The starting design is a 115-residue nanobody (VHH) directed at a YolD-like family protein from a Bacillota bacterium, possibly a single domain of that protein. All structures and outcomes described here come from calculation, and none has been measured in the laboratory. Residues are numbered sequentially along each chain, not by an antibody convention.

Target sequence: MRERGMLKWAPYKSLEQQADYLARMEYERNKIPRPRMSEDKAEEINEILSNYKGETIIAKYWHDGYIYTIHGKIKEISSIYKYIKIEEIEIPFAKLTNLDYEN

Starting nanobody sequence: QVQLQESGGGLVQAGGSLRLSCAVSGITLSPYIMYWYRQAPGKQRELVAIIFRGTTTYYADSAKGRFTISRDNTKNTVYLQMDNLKPEDTAVYYCNAARFIVEYWGQGTQVTVSS

The two are predicted to dock like this:
């Protein structure tokens, strides 16, 4: 028997609300911790930042369990506040996972 | 192993002075920017002072005129001279070494300023 009774046991919830609840559970279950970065990868990223001359880059960063990608030029590199800014997104150094030149 | 070890904290009366040290091992200090942060109970960690690779420094408003950051690359050590201390300076003080995304943290040293 399918758990048909479970849907009927939630009289205040529509099927849409139940689907939203299940989707939220899956979103939370798929979160990963911030990936550990090798020393070699960290130095590669540092080389790009140290030598930055206005190139378009591909940046990957971790935020709240997920890896995101953004393309663009770096508008600001702040060693005082420890972030880079691409488009309108401030990416903390601690959350960067990859930088590459766009070719 | 990279290790940053803070020392020089303790209890001091308001108006007094302390000198914090951060001894660094496992890396050479010279290419790193050195930072001091502090965190009081129930508050977020906040920046206090920075010394860049040369002699350039930066101070948070709360530290200007009272605190002096310095570095001795031959001793692989960074210092924070804290003068005219106030009770609101009470916090755990952390040393941090960074080059963009590569960074290391010390474990902190307690500074307590009594009125």
């Amino acid at each position: 028997m399918r758990e048909r009774g479970m849907l009927k046991w939630a009289p205040y919830k529509s099927l849409e609300q139940q689907a939203d609840y299940l989707a939220r559970m899956e979103y939370e279950r798929n979160k990963i911790p911030r990936p550990r970065m090798s020393e070699d990868k960290a130095e590669e990223i540092n080389e790009i930042l140290s030598n930055y001359k206005g190139e378009t880059i591909i940046a990957k960063y971790w935020h709240d369990g997920y890896i995101y990608t953004i393309h663009g030029k770096i508008k600001e590199i702040s060693s005082i506040y420890k972030y880079i800014k691409i488009e309108e997104i401030e990416i903390p150094f601690a959350k960067l996972t990859n930088l590459d030149y766009e070719n | 192993q990279v290790q940053l070890q803070e020392s020089g904290g303790g209890l001091v009366q308001a108006g007094g002075s302390l000198r914090l040290s951060c001894a660094v091992s496992g890396i050479t200090l010279s290419p790193y920017i050195m930072y001091w942060y502090r965190q009081a109970p129930g508050k977020q960690r906040e920046l206090v002072a920075i010394i860049f690779r040369g002699t350039t420094t930066y101070y948070a408003d709360s530290a200007k005129g009272r605190f002096t950051i310095s570095r001795d690359n031959t001793k692989n050590t960074v210092y924070l001279q804290m003068d005219n201390l106030k009770p609101e300076d009470t916090a755990v003080y952390y040393c941090n070494a960074a080059r963009f995304i590569v960074e290391y943290w010390g474990q902190g040293t307690q500074v307590t300023v009594s009125s």

The nanobody lays its CDR3 along a target helix. Its Arg99 forms a salt bridge with the target's Glu43, and the backbones of Arg99 and Ile101 hydrogen-bond to the target's Asn46. The binder's Phe100 and Ile101 cover a largely hydrophobic surface around the target's Phe93.

Nearby, the binder's Tyr35, Ile50 and Tyr58 meet the target loop running from Ser79 to Tyr81. Just beyond this loop, the target's Lys82 makes a hydrogen bond with the binder's Asn96 and a salt bridge with its Glu103. Each variant is made from, and compared with, the working design, meaning the best one found up to that point.

The first variant, I101A in CDR3, is predicted to weaken binding. Isoleucine reaches the target's Met37, Ala42, Ile45, Phe93 and Leu96, whereas alanine retains only Ile45. The backbone hydrogen bond to Asn46 disappears, as does the bond from the binder's Tyr58 to the target's Tyr81. A methyl group seems too small to fill this hydrophobic pocket.

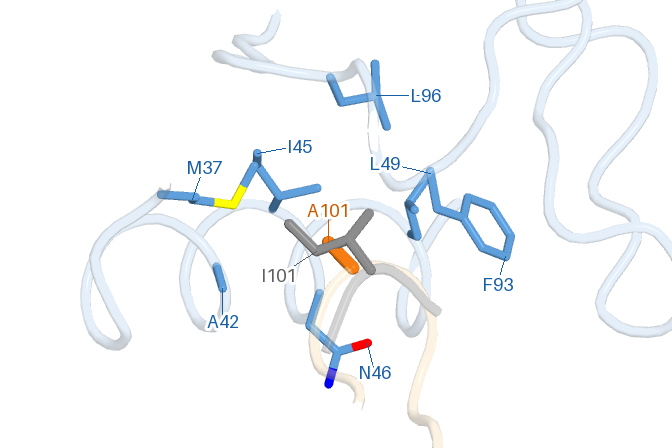
Close-up of I101A, with the old side chain in gray, the new one in orange and target residues, including Met37, Ile45 and Phe93, in blue. In every panel, a dashed line is a polar contact in that particular model; the text follows the consensus of the predictions, so the two can differ.

At the same position, I101R is strongly disfavored by the calculation. Arginine keeps the backbone bond to Asn46, touches Met37 and Ala94, and hydrogen-bonds to the backbone of Leu96, but it gives up Ala42, Ile45 and Phe93. It also brings its positive charge close to the target's Arg34. Lost hydrophobic contact and repulsion probably outweigh the added bond.

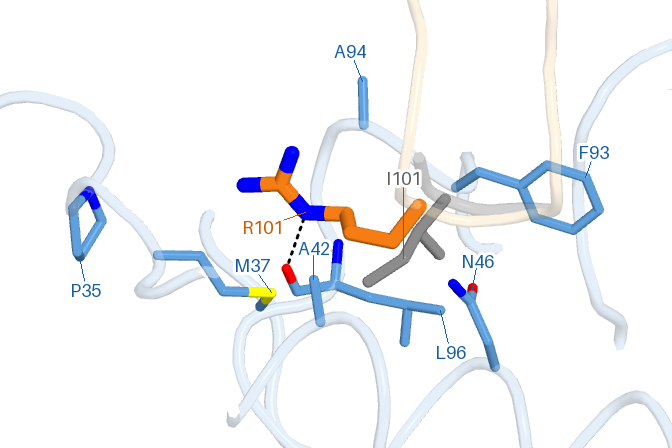
The I101R change, shown with the target's Met37, Phe93, Ala94 and Leu96.

F100G, one residue earlier in CDR3, weakens predicted binding. The phenyl ring lies against the target's Asn46, Leu49, Ser50, Ile77 and Phe93, while glycine only grazes Asn46 and Phe93. Removing the side chain presumably leaves this patch uncovered, and it may also loosen the loop.

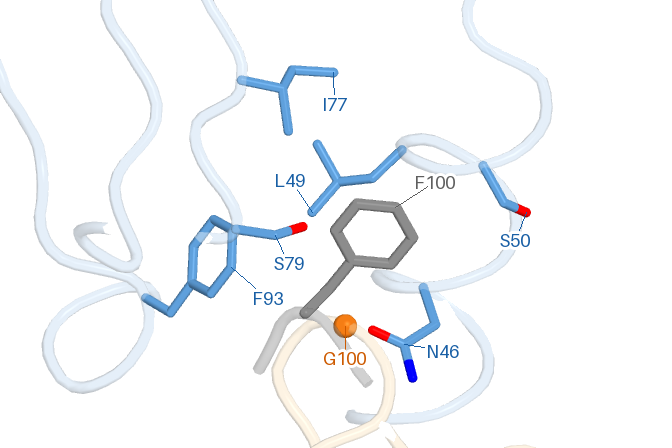
The F100G change beside the target's Asn46, Leu49, Ser50, Ile77 and Phe93.

In CDR1, Y35T is predicted to weaken binding greatly. Tyrosine hydrogen-bonds to the backbone of the target's Ser79 and rests against Lys82, and threonine is likely too short to do either. The calculation cannot place this variant on the target reliably, so its new contacts are unknown.

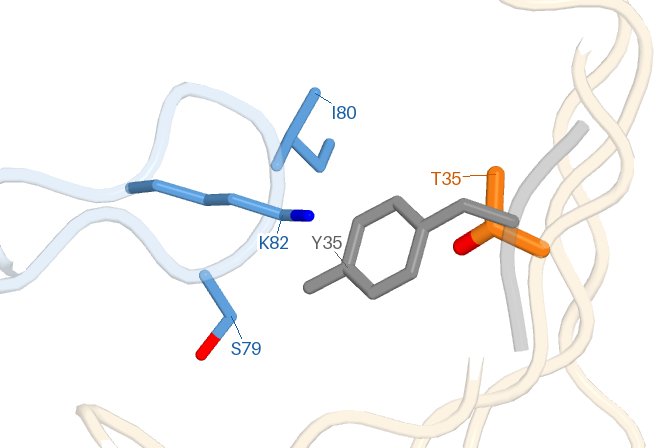
The Y35T change with the target's Ser79, Ile80 and Lys82.

With Y35S, the calculation strongly disfavors the variant, and again no dependable binding arrangement emerges. Serine, like threonine, carries a hydroxyl but holds it close to the binder's own backbone. A hydroxyl alone is apparently no substitute for tyrosine's reach toward Ser79 and Lys82.

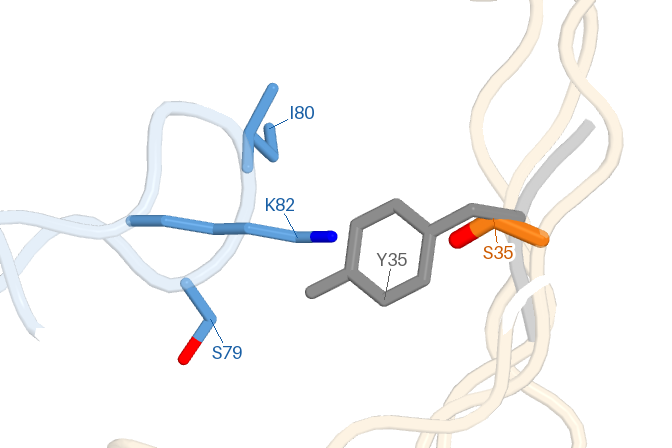
The target's Ser79, Ile80 and Lys82 around the Y35S change.

Y35G removes that side chain entirely and is predicted to weaken binding. Glycine makes no lasting contact with the target, so the interactions of this position with Ser79 and Lys82 are gone. The binder's Phe52 now meets the target's Ile80, while its Phe100 loses Phe93, suggesting that the nanobody shifts a little.

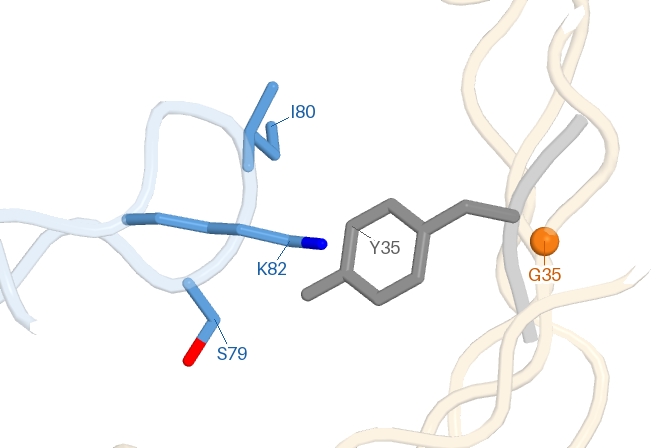
Close-up of Y35G near the target's Ser79, Ile80 and Lys82.

For Y35A, the predicted result is much weaker binding. Alanine also fails to engage the target consistently, and Phe52 again gains contact with Ile80. All these small replacements lose, which points to a need for bulk at position 35, although the contacts do not explain why glycine loses least.

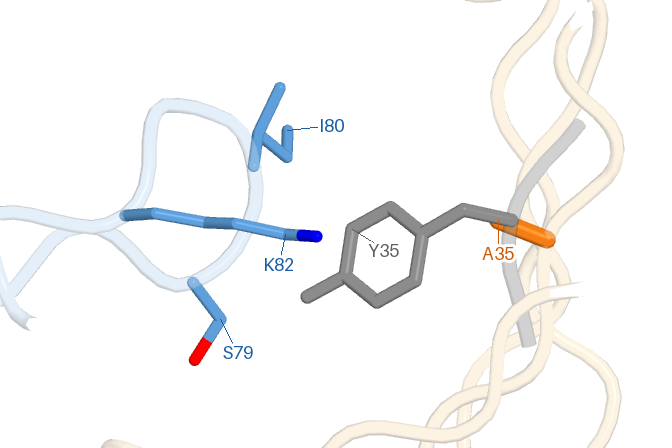
The Y35A change alongside the target's Ser79, Ile80 and Lys82.

Back in CDR3, I101H is heavily disfavored by the calculation. Histidine still touches the target's Met37, Ala42, Ile45 and Phe93, but it loses Leu96 and the backbone bond to Asn46, and the bond between Tyr58 and Tyr81 also breaks. A flat, polar ring may suit this pocket poorly even when it reaches most of the same neighbors.

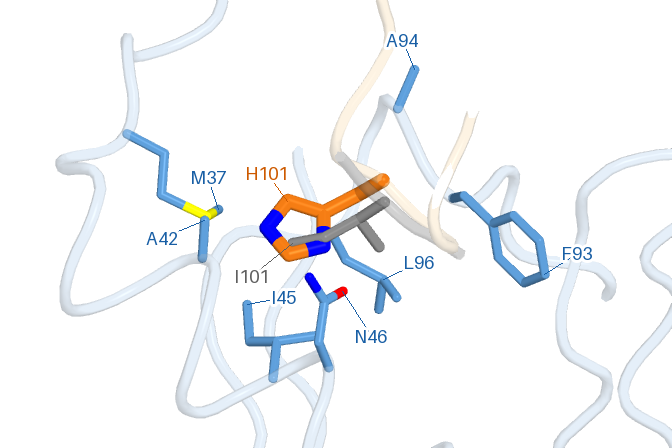
The I101H change among the target's Met37, Ala42, Ile45 and Phe93.

The change F100L is predicted to strengthen binding. Leucine keeps the target's Leu49, Ser50 and Phe93 while releasing Asn46 and Ile77. Elsewhere, the binder's Val102 comes against the target's Glu43 and Asn46, and its Phe52 against Ile80. A smaller side chain that remains hydrophobic may let CDR3 settle closer to the helix. This variant becomes the working design.

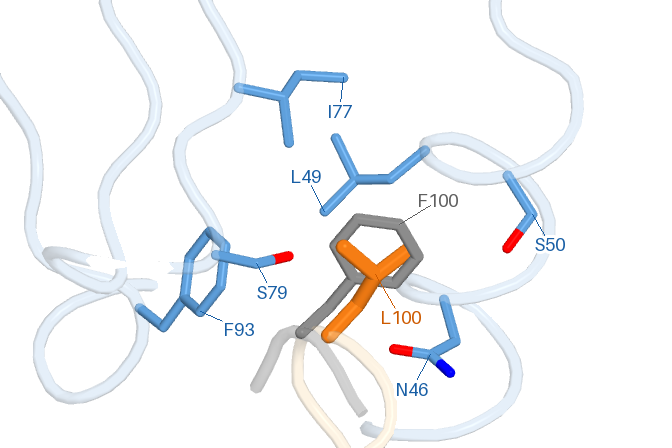
The F100L change with the target's Leu49, Ser50 and Phe93.

Made from that design, L100S sharply weakens predicted binding. No trustworthy model of the complex results, so nothing can be said of serine's contacts in place of leucine's with Leu49, Ser50 and Phe93. Together with the glycine variant, this suggests that position 100 needs a substantial nonpolar side chain.

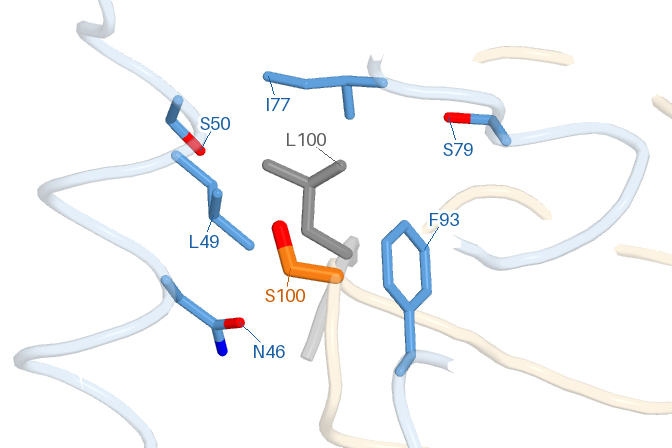
Close-up of L100S facing the target's Leu49, Ser50 and Phe93.

Y35F leaves predicted binding about the same. Phenylalanine stays against the target's Lys82 but has no hydroxyl to offer the Ser79 backbone. The binder's framework residue Tyr37 gains a hydrogen bond to Lys82, while its Tyr58 loses both Ile80 and Tyr81. Set beside the small replacements, this result implies that the ring matters more than the hydroxyl. The working design keeps Tyr35.

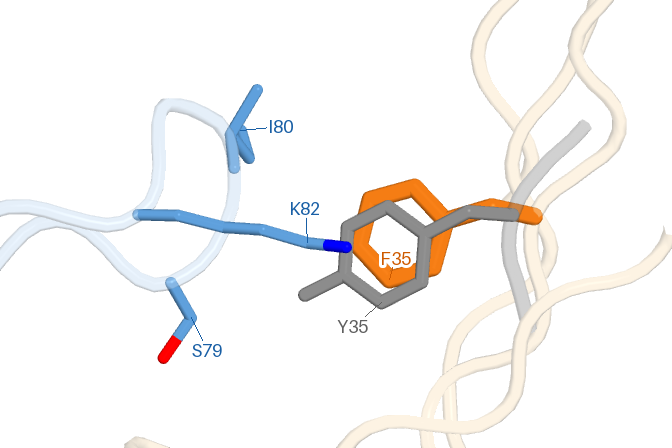
The Y35F change next to the target's Ser79, Ile80 and Lys82.

I101W is predicted to weaken binding severely. In the working design, Ile101 sits among the target's Met37, Ala42, Ile45, Leu49 and Phe93, with its backbone bonded to Asn46. The tryptophan variant cannot be positioned with any certainty. Its indole is plausibly too large for the pocket, so hydrophobicity alone does not appear sufficient.

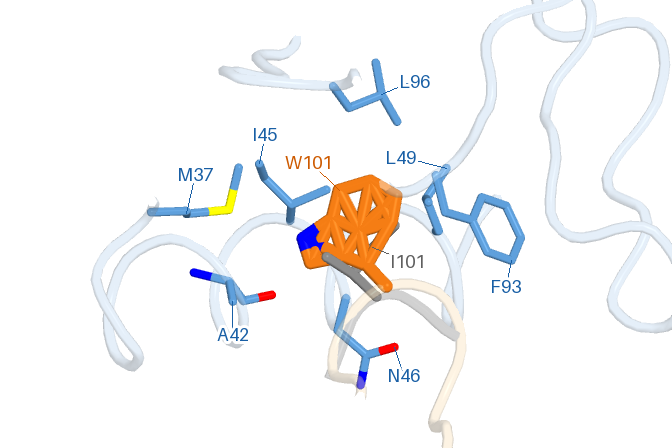
The I101W change with the target's Met37, Ala42, Ile45, Leu49 and Phe93.

In CDR2, I50L is neither favored nor disfavored by the calculation. Leucine lies against the target's Ile80 just as isoleucine does, so this contact seems tolerant of where the side chain branches. Ile50 stays in the working design.

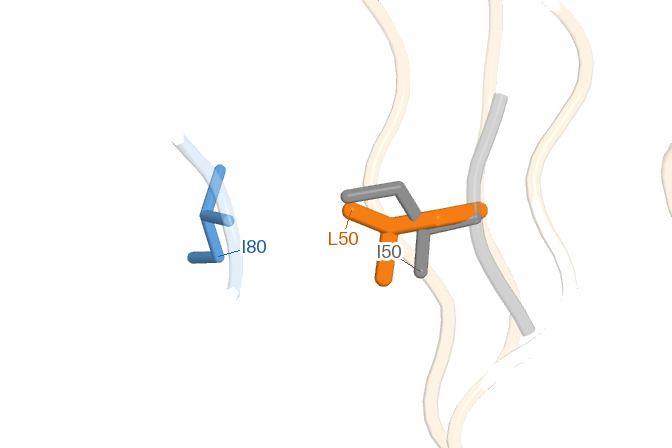
The I50L change beside the target's Ile80.

The CDR1 change I33R is disfavored by the calculation. Isoleucine only brushes the target's Ser79, whereas arginine lies against it and forms a hydrogen bond. However, the binder's Phe52 loses its contact with Ile80. The new bond may not repay the cost of confining a long, charged side chain and disturbing its surroundings.

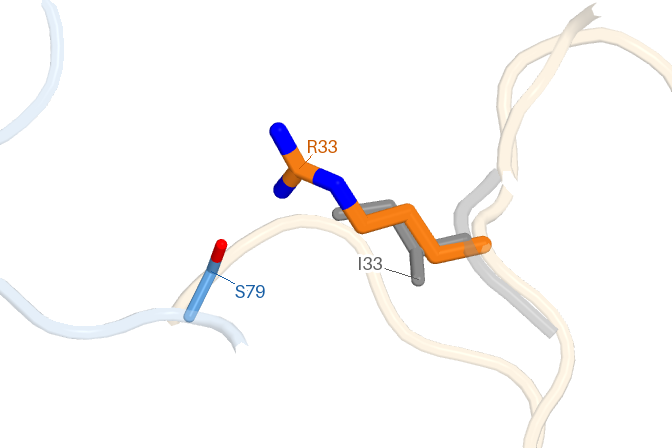
Close-up of I33R with the target's Ser79.

I101V trims a carbon from the CDR3 side chain and is predicted to strengthen binding. Valine retains the target's Ala42, Ile45 and Phe93 and the backbone bond to Asn46, while Met37 and Leu49 drop out of contact. It preserves the branched, nonpolar character that alanine lacks, but the contacts alone do not explain its advantage over isoleucine. The working design now carries both F100L and I101V.

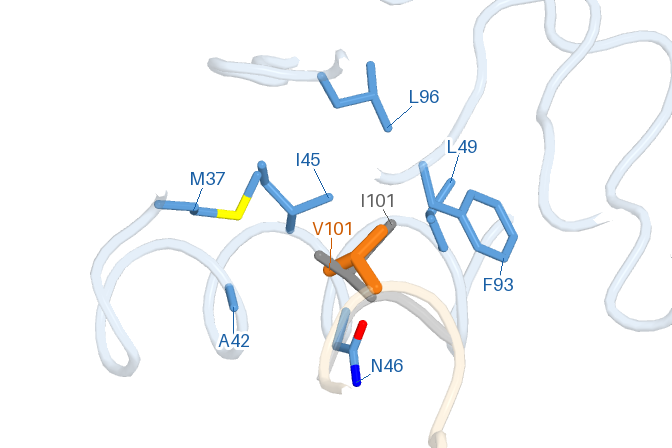
The I101V change among the target's Ala42, Ile45, Asn46 and Phe93.

At the end of CDR3, Y104F makes no appreciable difference to predicted binding. Tyrosine hydrogen-bonds to the target's Glu39, while phenylalanine has no persistent contact with the target. The bond probably contributes little, as is common when water can satisfy both partners. Tyr104 is retained.

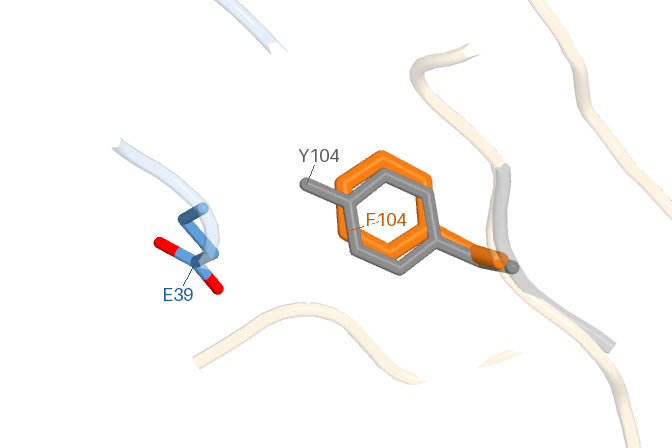
The Y104F change near the target's Glu39.

F52D, in CDR2, is favored by the calculation. Phenylalanine rests against the target's Ile80, and aspartate scarcely reaches it. The binder's Ile33 now lies against Ser79 and Ile80, and its Tyr35 gains a hydrogen bond to the Ile80 backbone. Against this, Tyr58 loses its bond to Tyr81 and Leu100 loses Leu49. Since aspartate finds no charged partner, the gain may come from removing the ring and letting CDR1 approach the target loop. The change joins the working design.

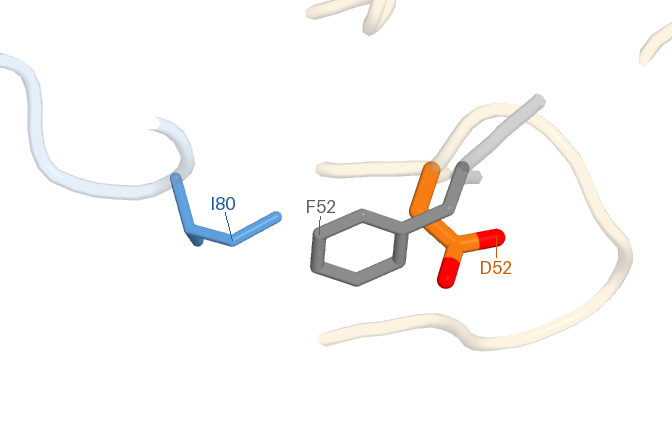
The F52D change beside the target's Ile80.

With V101L, predicted binding is essentially unchanged. Valine in this background touches the target's Met37, Ala42, Ile45 and Phe93. Leucine keeps these and the backbone bond to Asn46 and extends to Leu96, while the binder's Leu100 loses Ser50. The pocket appears to accept either branched aliphatic residue, and Val101 remains.

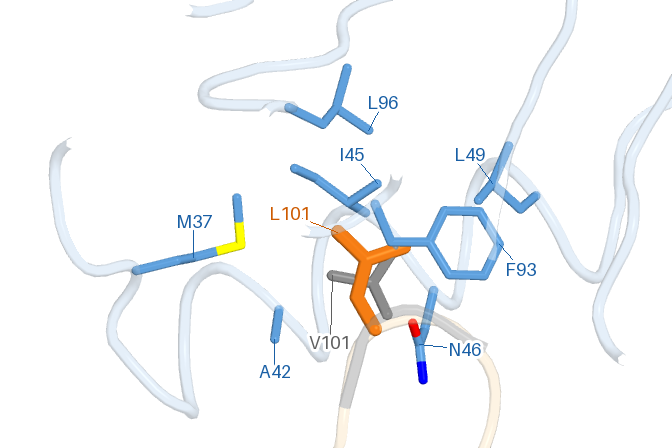
Close-up of V101L with the target's Met37, Ala42, Ile45, Phe93 and Leu96.

The best design overall therefore carries F52D, F100L and I101V. It is predicted to bind far more strongly than the starting nanobody, and its interface is modelled with confidence.

Final nanobody sequence: QVQLQESGGGLVQAGGSLRLSCAVSGITLSPYIMYWYRQAPGKQRELVAIIDRGTTTYYADSAKGRFTISRDNTKNTVYLQMDNLKPEDTAVYYCNAARLVVEYWGQGTQVTVSS

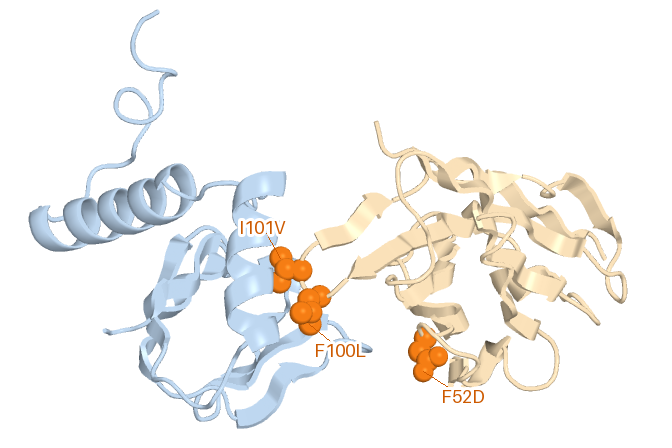
The whole final complex, with the target in pale blue, the binder in pale orange and the side chains that differ from the start as orange spheres.

For this target, the predictions favor medium-sized aliphatic side chains in CDR3, against the hydrophobic surface around the target's Phe93. Leucine is preferred to phenylalanine at binder position 100, where glycine and serine should be avoided. Position 101 does best with valine or leucine, while alanine seems too small and arginine, histidine and tryptophan are strongly disfavored.

At the target's Ser79 to Lys82 segment, the predictions favor an aromatic ring at binder position 35, either tyrosine or phenylalanine, and disfavor every small replacement tried. Isoleucine or leucine serves at position 50, aspartate is preferred to phenylalanine at 52, and isoleucine to arginine at 33.

The final model also holds the target's Glu43 with Arg99, its Asn46 with the CDR3 backbone, and its Lys82 with Tyr37, Asn96 and Glu103, although no variant changes those binder side chains. Since some side-chain hydrogen bonds can be lost at little predicted cost, and added ones do not guarantee a gain, the calculations favor attending first to the size and shape of the nonpolar contacts.